The target was the Mor transcription activator domain-containing protein from Ruegeria sp. ANG-R.

Target sequence, possibly a single domain: MVWKGDMADVADICGEDVALQLCERLPGIVVNVPKVVIETGYITKLDVDIAERLVAGFGGDRVYVPSQRPTFRETFAAIECLVDKGLTVPQIALRLGYTESWVRRCRKKAGAPQIPNKPDPRQLPLF

Starting nanobody, numbered sequentially along the chain: QVQLVESGGGLVQAGGSLRLSCAASGFLSDDITDHWYRQAPGKEREWVAAIRSGTGNTHYADSVKGRFTISRDNAKNTVYLQMNSLKPEDTAVYYCNVRDKLYYFISYDYWGQGTQVTVSS

Modelled complex:
């Protein structure tokens, strides 16, 4: 399983089965993890063992559980954040884990102007 | 782009201490998690410790809890791993990882080249 964002942290800290159950039962939810297991809130949607491990690893923290599929709005916002930072389409695609073609199609669908394939020479990465 | 430079590895006697550093350059968002991983010869890479940028909360693998401390200097964009009471079992290449969480559902991982830690008995 390739984990991203907060679920990658959860998988490393609490275990992959904790991350999996969060994604299965609480997709798209920001979970404020209580410091102790309680009988209220989102934590009650998890098996007791899973909840205990999440609390042990993340008590007093908060984690975002991704939806099964990000919305177009969420995807476009992420792309535009990187455009604002000066990244090229190839750099955006690599960084977000998309194809260049998909990034271009997403931006075209939103009416965004094209950006060049070649990065600004003064901003080129070392490799 | 982001570059991570690890330092502080070396040879140390059992019971000794080392402090690893990982300096980041380049663009990182405000929502990152710094990690340390390690890989002993012939074994899979294992997670060691993490520090989250938002809360500052720290997390440790059971094998190192109480002996290792992760910390971050935000002004220097540098993460540290203080390793105390080192054991021969801690011998590994230690890797710095920065997980940049640009949005809730999207992240990118940056990795350092690794630094060798060898603990002799």
């Amino acid at each position: 399983m390739v984990w991203k964002g907060d679920m990658a942290d959860v998988a490393d800290i609490c275990g992959e089965d904790v991350a999996l159950q969060l994604c299965e039962r609480l997709p798209g939810i920001v979970v404020n993890v209580p410091k102790v297991v309680i009988e209220t809130g989102y934590i009650t949607k998890l098996d007791v063992d899973i909840a205990e491990r999440l609390v042990a690893g993340f008590g007093g923290d908060r984690v975002y559980v991704p939806s099964q599929r990000p919305t177009f709005r969420e995807t476009f916002a992420a792309i535009e954040c990187l455009v604002d930072k000066g990244l090229t389409v190839p750099q955006i695609a690599l960084r977000l884990g998309y194809t260049e073609s998909w990034v271009r199609r997403c931006r075209k669908k939103a009416g965004a102007p094209q950006i060049p394939n070649k990065p600004d020479p003064r901003q080129l990465p070392l490799f | 782009q982001v570059q991570l430079v690890e330092s502080g590895g070396g040879l140390v006697q059992a019971g000794g201490s080392l402090r690893l550093s990982c300096a980041a350059s380049g663009f990182l968002s405000d929502d990152i998690t710094d990690h340390w991983y390690r890989q002993a010869p012939g074994k899979e890479r294992e997670w060691v410790a993490a520090i989250r940028s938002g809360t500052g909360n720290t997390h440790y693998a059971d094998s190192v809890k109480g002996r290792f401390t992760i910390s971050r200097d935000n002004a220097k964009n540098t993460v540290y791993l203080q390793m105390n009471s080192l054991k021969p079992e801690d011998t590994a290449v230690y890797y710095c990882n920065v997980r940049d969480k640009l949005y809730y559902f999207i992240s990118y991982d940056y990795w350092g080249q690794g630094t060798q830690v060898t603990v002799s008995s």

All structures and mutation effects were inferred from computer predictions, not measured.

## Mutant 1

The mutant carrying Phe27→Gly in CDR1 and Arg52→Tyr in CDR2 was predicted to associate with the target less readily than the starting design. Phe27 had rested against the target's Lys85 and Arg95, while Arg52 had formed salt bridges with its Asp6, Asp9 and Asp61. The mutant could not be placed reliably. Losing a positive charge among those aspartates was a plausible cause, though Phe27's packing was removed too.

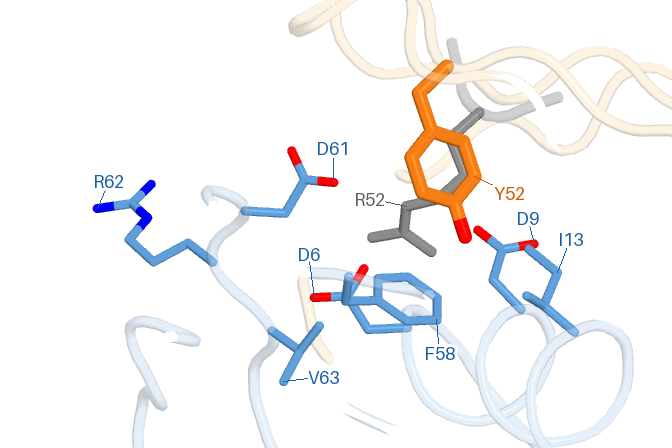
Arg52→Tyr near the target's Asp6, Asp9 and Asp61, with the old side chain gray, the new one orange and target residues blue. In every panel, a dashed line is a polar contact in that particular model; only those that persist from model to model count as bonds in the text.

## Mutant 2

Next came Tyr104→Trp and Tyr110→Asp in CDR3, and modelled binding held about steady. Tryptophan lay against the target's Tyr64, as tyrosine had. Asp110 gave up a hydrogen bond to the target's Arg95 and only grazed Lys85, but new packing by the binder's Phe27 and Tyr108 may have compensated. The starting design remained the current lead.

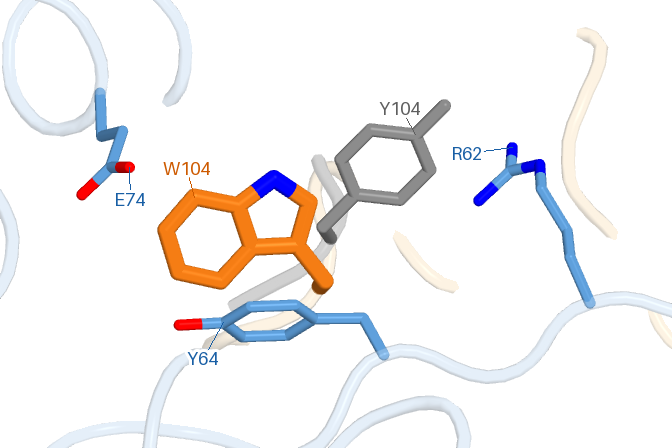
Tyr104→Trp beside the target's Arg62, Tyr64 and Glu74.

## Mutant 3

With Arg52→Ser and Arg99→Leu present, the binder's hold was expected to loosen greatly. Arg99, in CDR3, had paired with the target's Asp9 and Asp12, so both mutations stripped positive charge from the same acidic patch. Neither serine nor leucine can form a salt bridge, which probably explained why no dependable binding arrangement emerged.

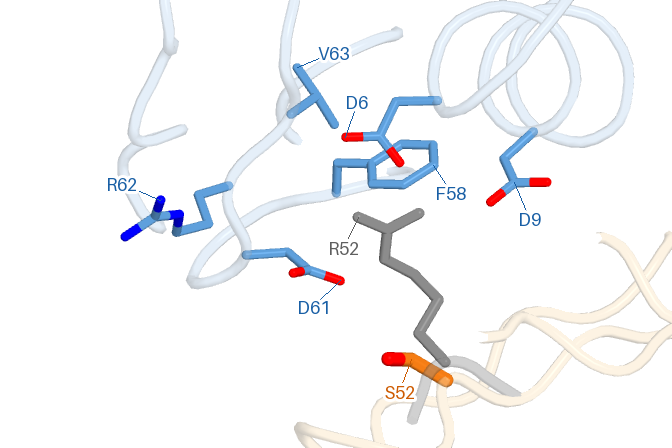
Arg52→Ser laid onto the earlier pose, near the target's Asp6, Asp9 and Asp61.

## Mutant 4

For Thr33→Asn in CDR1 and Leu102→Glu in CDR3, the predicted outcome was a gain of affinity. Asparagine kept threonine's hydrogen bond to the target's Asp9. Position 102 moved from the target's Leu82 to Lys85, whose positive charge may have suited a glutamate. The binder's Tyr104 also reached the target's Val30, so the source of the gain was uncertain. Both mutations entered the current lead.

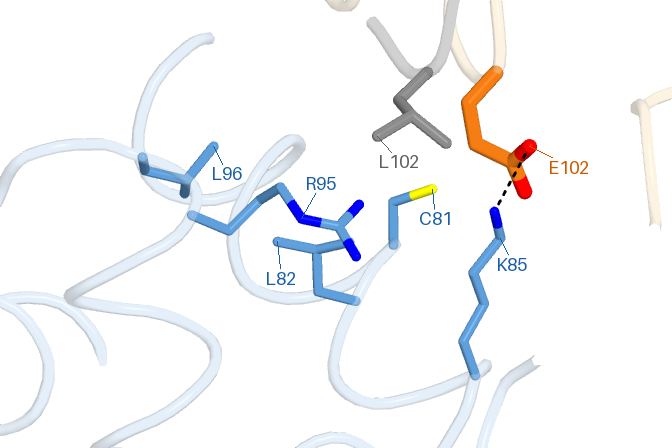
Leu102→Glu among the target's Cys81, Leu82, Lys85 and Arg95.

## Mutant 5

The Gly54→Arg and Lys101→Asn mutant was predicted to associate more readily than the current lead. Gly54, in CDR2, had made no lasting contact. Arginine formed a salt bridge with the target's Asp61 and leaned on Arg62 despite their like charges. In CDR3, Asn101 replaced a salt bridge to the target's Asp6 with a hydrogen bond, while the binder's Asn33 lost its bond to Asp9. The added reach to Asp61 may have outweighed these costs, and both mutations were kept.

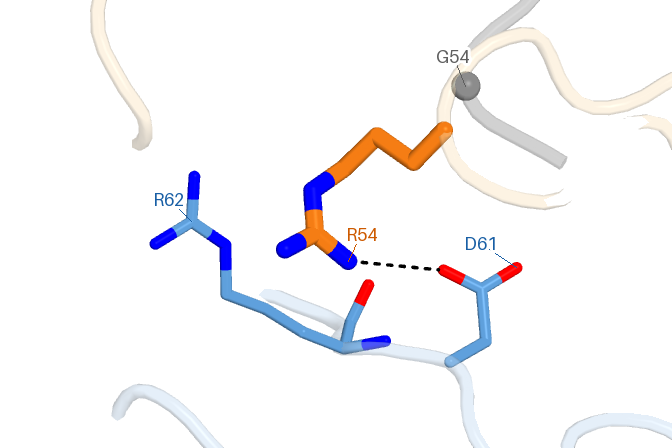
Gly54→Arg next to the target's Asp61 and Arg62.

## Mutant 6

Ile32→Asn in CDR1 was tried with Phe105→Tyr in CDR3, and computed binding rose. Neither residue at position 32 touched the target consistently. Phe105 had by then lain against the target's Tyr64, Glu74 and Ala77, whereas tyrosine kept only Tyr64. The contacts did not explain the improvement. This mutant became the current lead.

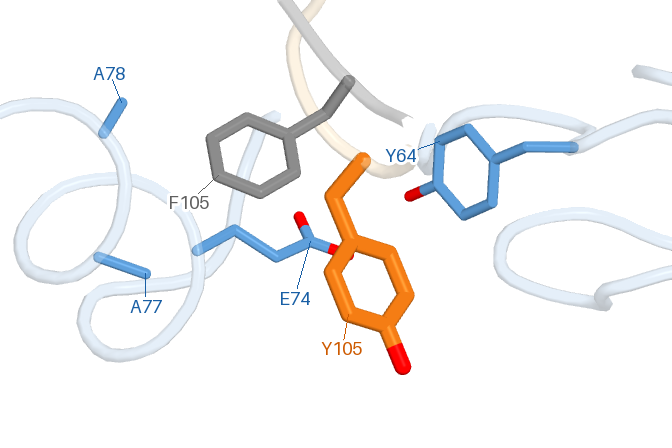
Phe105→Tyr near the target's Tyr64, Glu74 and Ala77.

## Mutant 7

Given Arg54→Lys and Thr55→His in CDR2, the binder's grip was expected to weaken sharply. Lysine lost the salt bridge to the target's Asp61 yet stayed close to the positive Arg62. Histidine preserved threonine's packing on Asp61 and added a hydrogen bond to the target's Gly60 backbone. Position 54 seemingly kept the repulsion without the attraction, although the bulkier histidine could also have contributed.

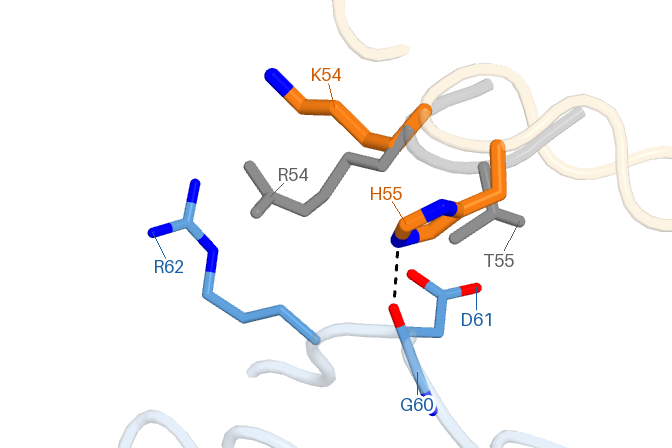
Arg54→Lys and Thr55→His beside the target's Gly60, Asp61 and Arg62.

## Mutant 8

For Arg99→His and Tyr105→Val, the prediction was a large loss of affinity. Arg99 had bridged to the target's Asp9 and lain along Gly5 and Ala8, while Tyr105 had touched its Tyr64. The mutant's position was too uncertain to assign contacts. Histidine is shorter than arginine and mostly neutral, and valine has no ring, so either could have been responsible.

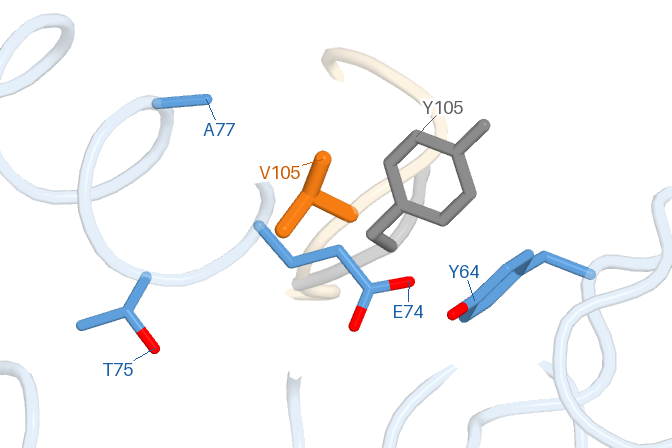
Tyr105→Val laid onto the earlier pose, near the target's Tyr64 and Glu74.

## Mutant 9

The His59→Met and Glu102→Gln mutant was modelled as associating far less readily than the current lead. In CDR2, methionine still met the target's Ile13 but lost histidine's hydrogen bond to the Gly57 backbone. Glu102 had by now formed a salt bridge with the target's Lys85, which neutral glutamine could not keep. Similar bulk apparently could not stand in for these polar interactions.

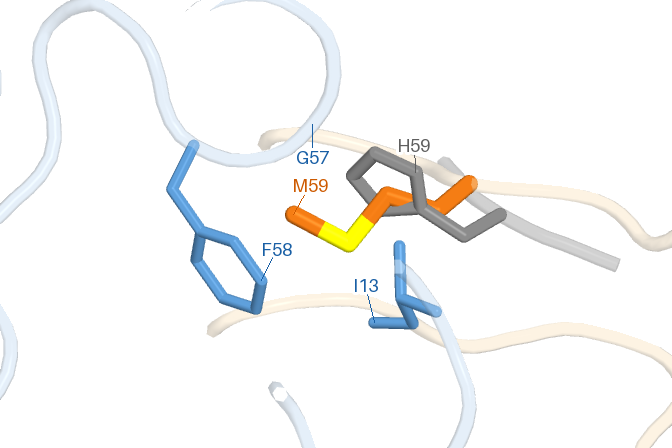
His59→Met against the target's Ile13, Gly57 and Phe58.

## Mutant 10

Tyr104→Phe and Tyr108→Phe followed in CDR3, and predicted binding stayed about level. Phe104 kept the target's Tyr64 but lost Val30. Phe108 gave up a hydrogen bond to the target's Ala78 backbone but stayed on Cys81 and Leu82, while the binder's Tyr110 gained a hydrogen bond to Lys85. The rings seemed to matter more than their hydroxyls. The current lead was retained.

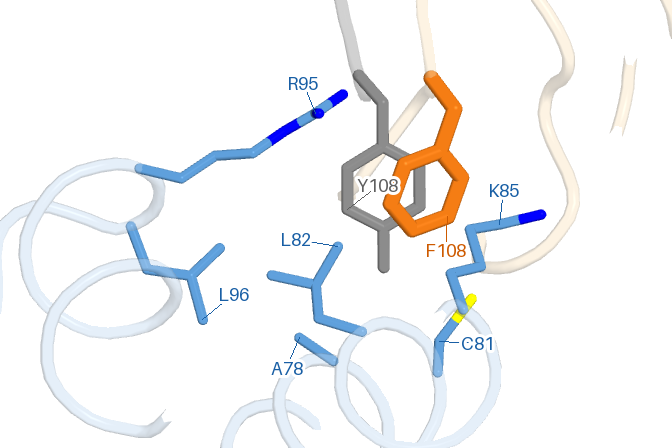
Tyr108→Phe near the target's Ala78, Cys81, Leu82 and Lys85.

## Mutant 11

With His35→Arg in CDR1 and Arg52→Trp in CDR2, the binder's hold was expected to slacken greatly. His35 had hydrogen-bonded to the target's Asp9, one of Arg52's partners. No credible complex emerged, even though the net charge was preserved. The acidic patch may have needed its arginine precisely at position 52, or the larger side chains may have crowded it.

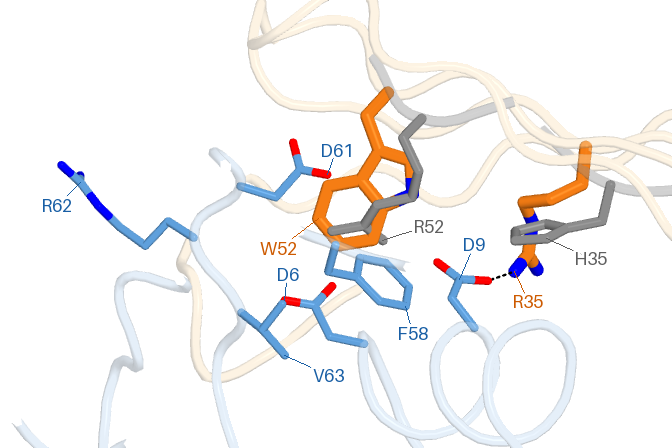
Arg52→Trp and His35→Arg around the target's Asp6, Asp9 and Asp61.

## Mutant 12

For Arg99→Ser and Ser107→Arg in CDR3, the computed result was a steep loss of affinity. Ser99 scarcely reached the target's Asp9. Arg107 took over that salt bridge and kept serine's hydrogen bond to the target's Gly5 backbone, but the binder's framework Tyr37 stopped packing on Asp12. Supplying the charge from another position was apparently not enough.

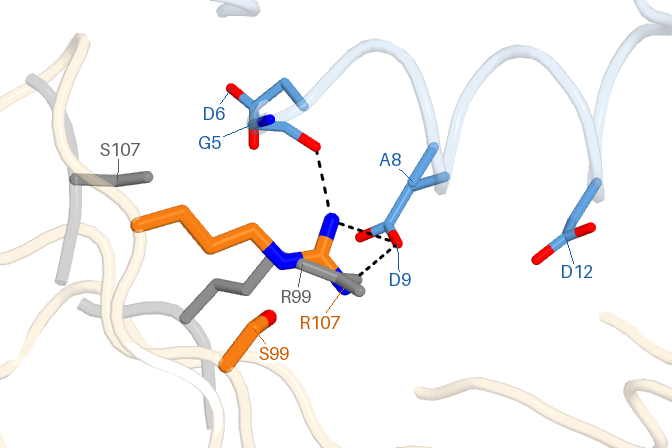
Ser107→Arg and Arg99→Ser near the target's Gly5, Asp9 and Asp12.

## Mutant 13

The Tyr104→Leu and Ser107→Gly mutant was predicted to associate less readily than the current lead. Leucine merely brushed the target's Tyr64 and lost Val30, and glycine dropped the hydrogen bond to its Gly5. The binder shifted, and its Tyr37 again lost packing on the target's Asp12. Since tryptophan and phenylalanine had been tolerated at position 104, a flat ring seemed preferable there, though glycine may also have made the loop floppier.

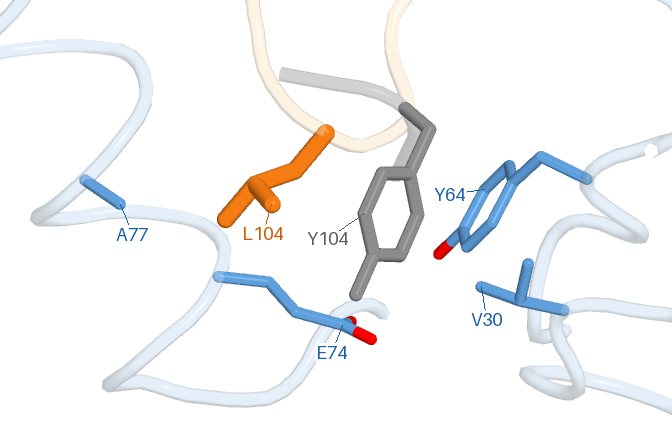
Tyr104→Leu near the target's Val30, Tyr64 and Glu74.

## Mutant 14

Tyr105→Trp was tried with Ser107→Val, and modelled binding fell steeply. Tryptophan left the target's Tyr64 for Glu74. Valine touched the target's Gly5 without the hydrogen bond, and the binder's Tyr37 lost its packing on Asp12. The larger ring may have fitted poorly, but the missing serine hydroxyl was an equally plausible cause.

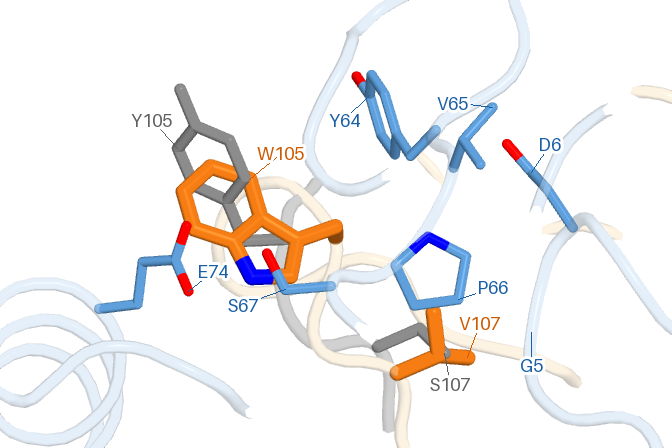
Tyr105→Trp and Ser107→Val near the target's Gly5, Tyr64 and Glu74.

## Mutant 15

Given Arg54→Lys and Tyr104→Asp, the binder's grip was expected to loosen markedly, and no trustworthy pose was found. Lysine had already missed the target's Asp61 in an earlier mutant. Aspartate replaced a ring that had covered the target's Val30 and Tyr64 with a small charged group, probably a poor match for that hydrophobic surface.

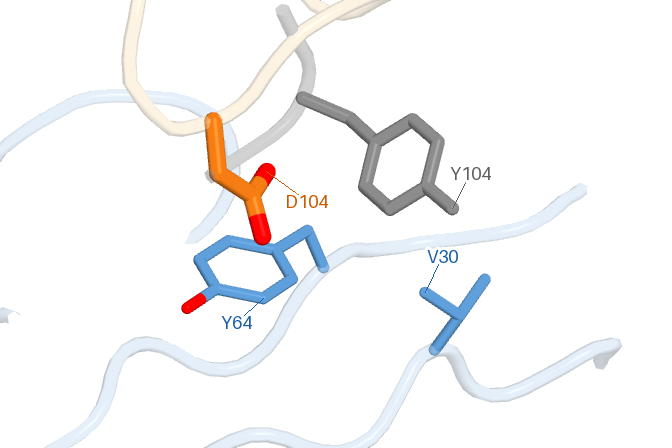
Tyr104→Asp laid onto the earlier pose, beside the target's Val30 and Tyr64.

## Mutant 16

For Asn101→Ala and Tyr110→Asn in CDR3, the predicted outcome was a major loss of affinity. Asn101 had hydrogen-bonded to the target's Asp6, and Tyr110 had rested on its Arg95. The mutant's placement was unresolved. Aspartate had been tolerated at position 110 in the starting design, so suspicion fell more on alanine, which cannot engage Asp6 as lysine and asparagine had.

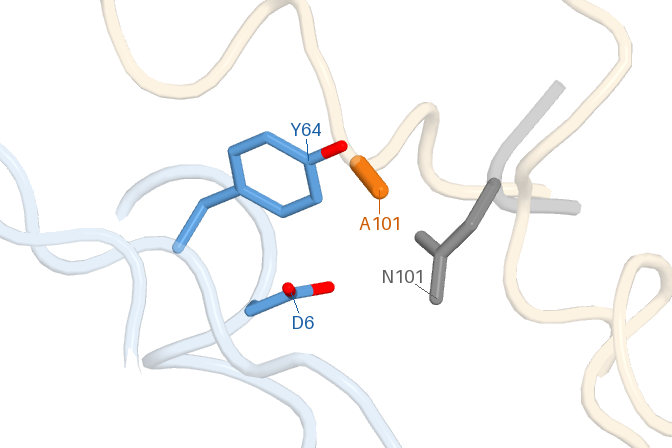
Asn101→Ala near the target's Asp6 and Tyr64.

## Mutant 17

The Ser107→Leu and Tyr110→Arg mutant was computed to associate far less readily than the current lead. Leucine lost the hydrogen bond to the target's Gly5 and hardly touched it. Arg110 found no stable partner, perhaps repelled by the target's Arg95, where tyrosine had rested. The binder moved, and a regained salt bridge from its Arg99 to the target's Asp12 did not make up the difference.

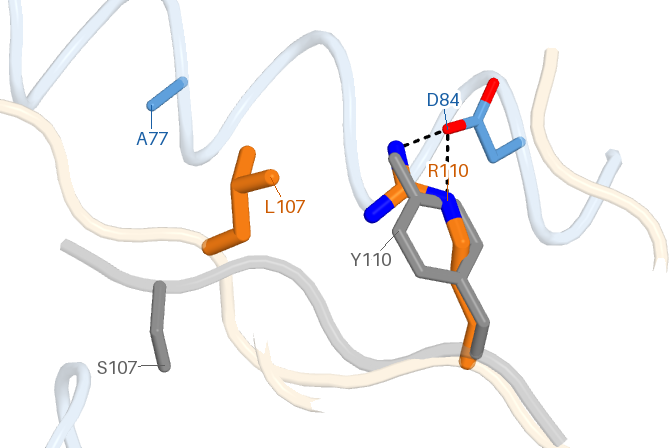
Ser107→Leu and Tyr110→Arg, with the old binder laid onto the new pose and the target's Ala77 and Asp84 drawn.

## Mutant 18

Arg99→Tyr was tried with Ile106→Lys in CDR3, and predicted binding dropped sharply. Tyrosine still touched the target's Gly5 but lost the salt bridge to Asp9. Position 106 left the target's Ala78, with lysine hydrogen-bonding to the Leu96 backbone instead. The pose changed, breaking the bridge from the binder's Arg54 to the target's Asp61. As with the other Arg99 replacements, the missing charge was a likely contributor.

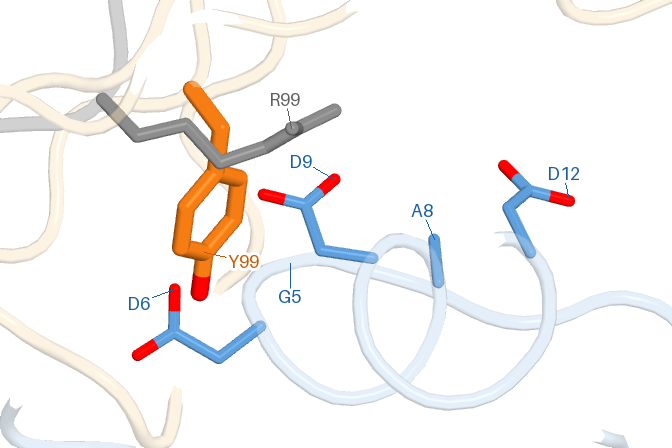
Arg99→Tyr near the target's Gly5, Ala8, Asp9 and Asp12.

## What the predictions favored

The best design was mutant 6, carrying Ile32→Asn, Thr33→Asn, Gly54→Arg, Lys101→Asn, Leu102→Glu and Phe105→Tyr. It had a confidently modelled interface and was predicted to bind far better than the starting nanobody.

Final sequence: QVQLVESGGGLVQAGGSLRLSCAASGFLSDDNNDHWYRQAPGKEREWVAAIRSRTGNTHYADSVKGRFTISRDNAKNTVYLQMNSLKPEDTAVYYCNVRDNEYYYISYDYWGQGTQVTVSS

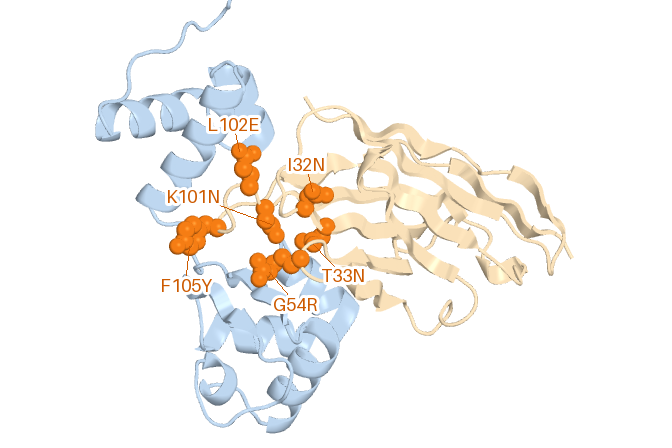
The final complex, with the target pale blue, the binder pale orange and side chains that differ from the start as orange spheres.

Because mutations came in pairs, each position's role remained an inference. Above all, the predictions favored binder arginines at 52, 54 and 99, facing the target's Asp6, Asp9 and Asp61. Around them, the binder's His35, Tyr37, His59, Asn101 and Ser107 supplied hydrogen bonds to the target's Asp9, Asp12, Gly57, Asp6 and Gly5, respectively.

Elsewhere, the predictions favored a binder glutamate at 102 opposite the target's Lys85, an aromatic ring at 104 and tyrosine at 105 against its Tyr64, and a ring at 108 over its Cys81 and Leu82. They disfavored mutants that replaced or relocated the key arginines, even with lysine at 54, removed the ring at 104, substituted Ser107, or put positive charge at 106 or 110, toward the target's Arg95 and Leu96.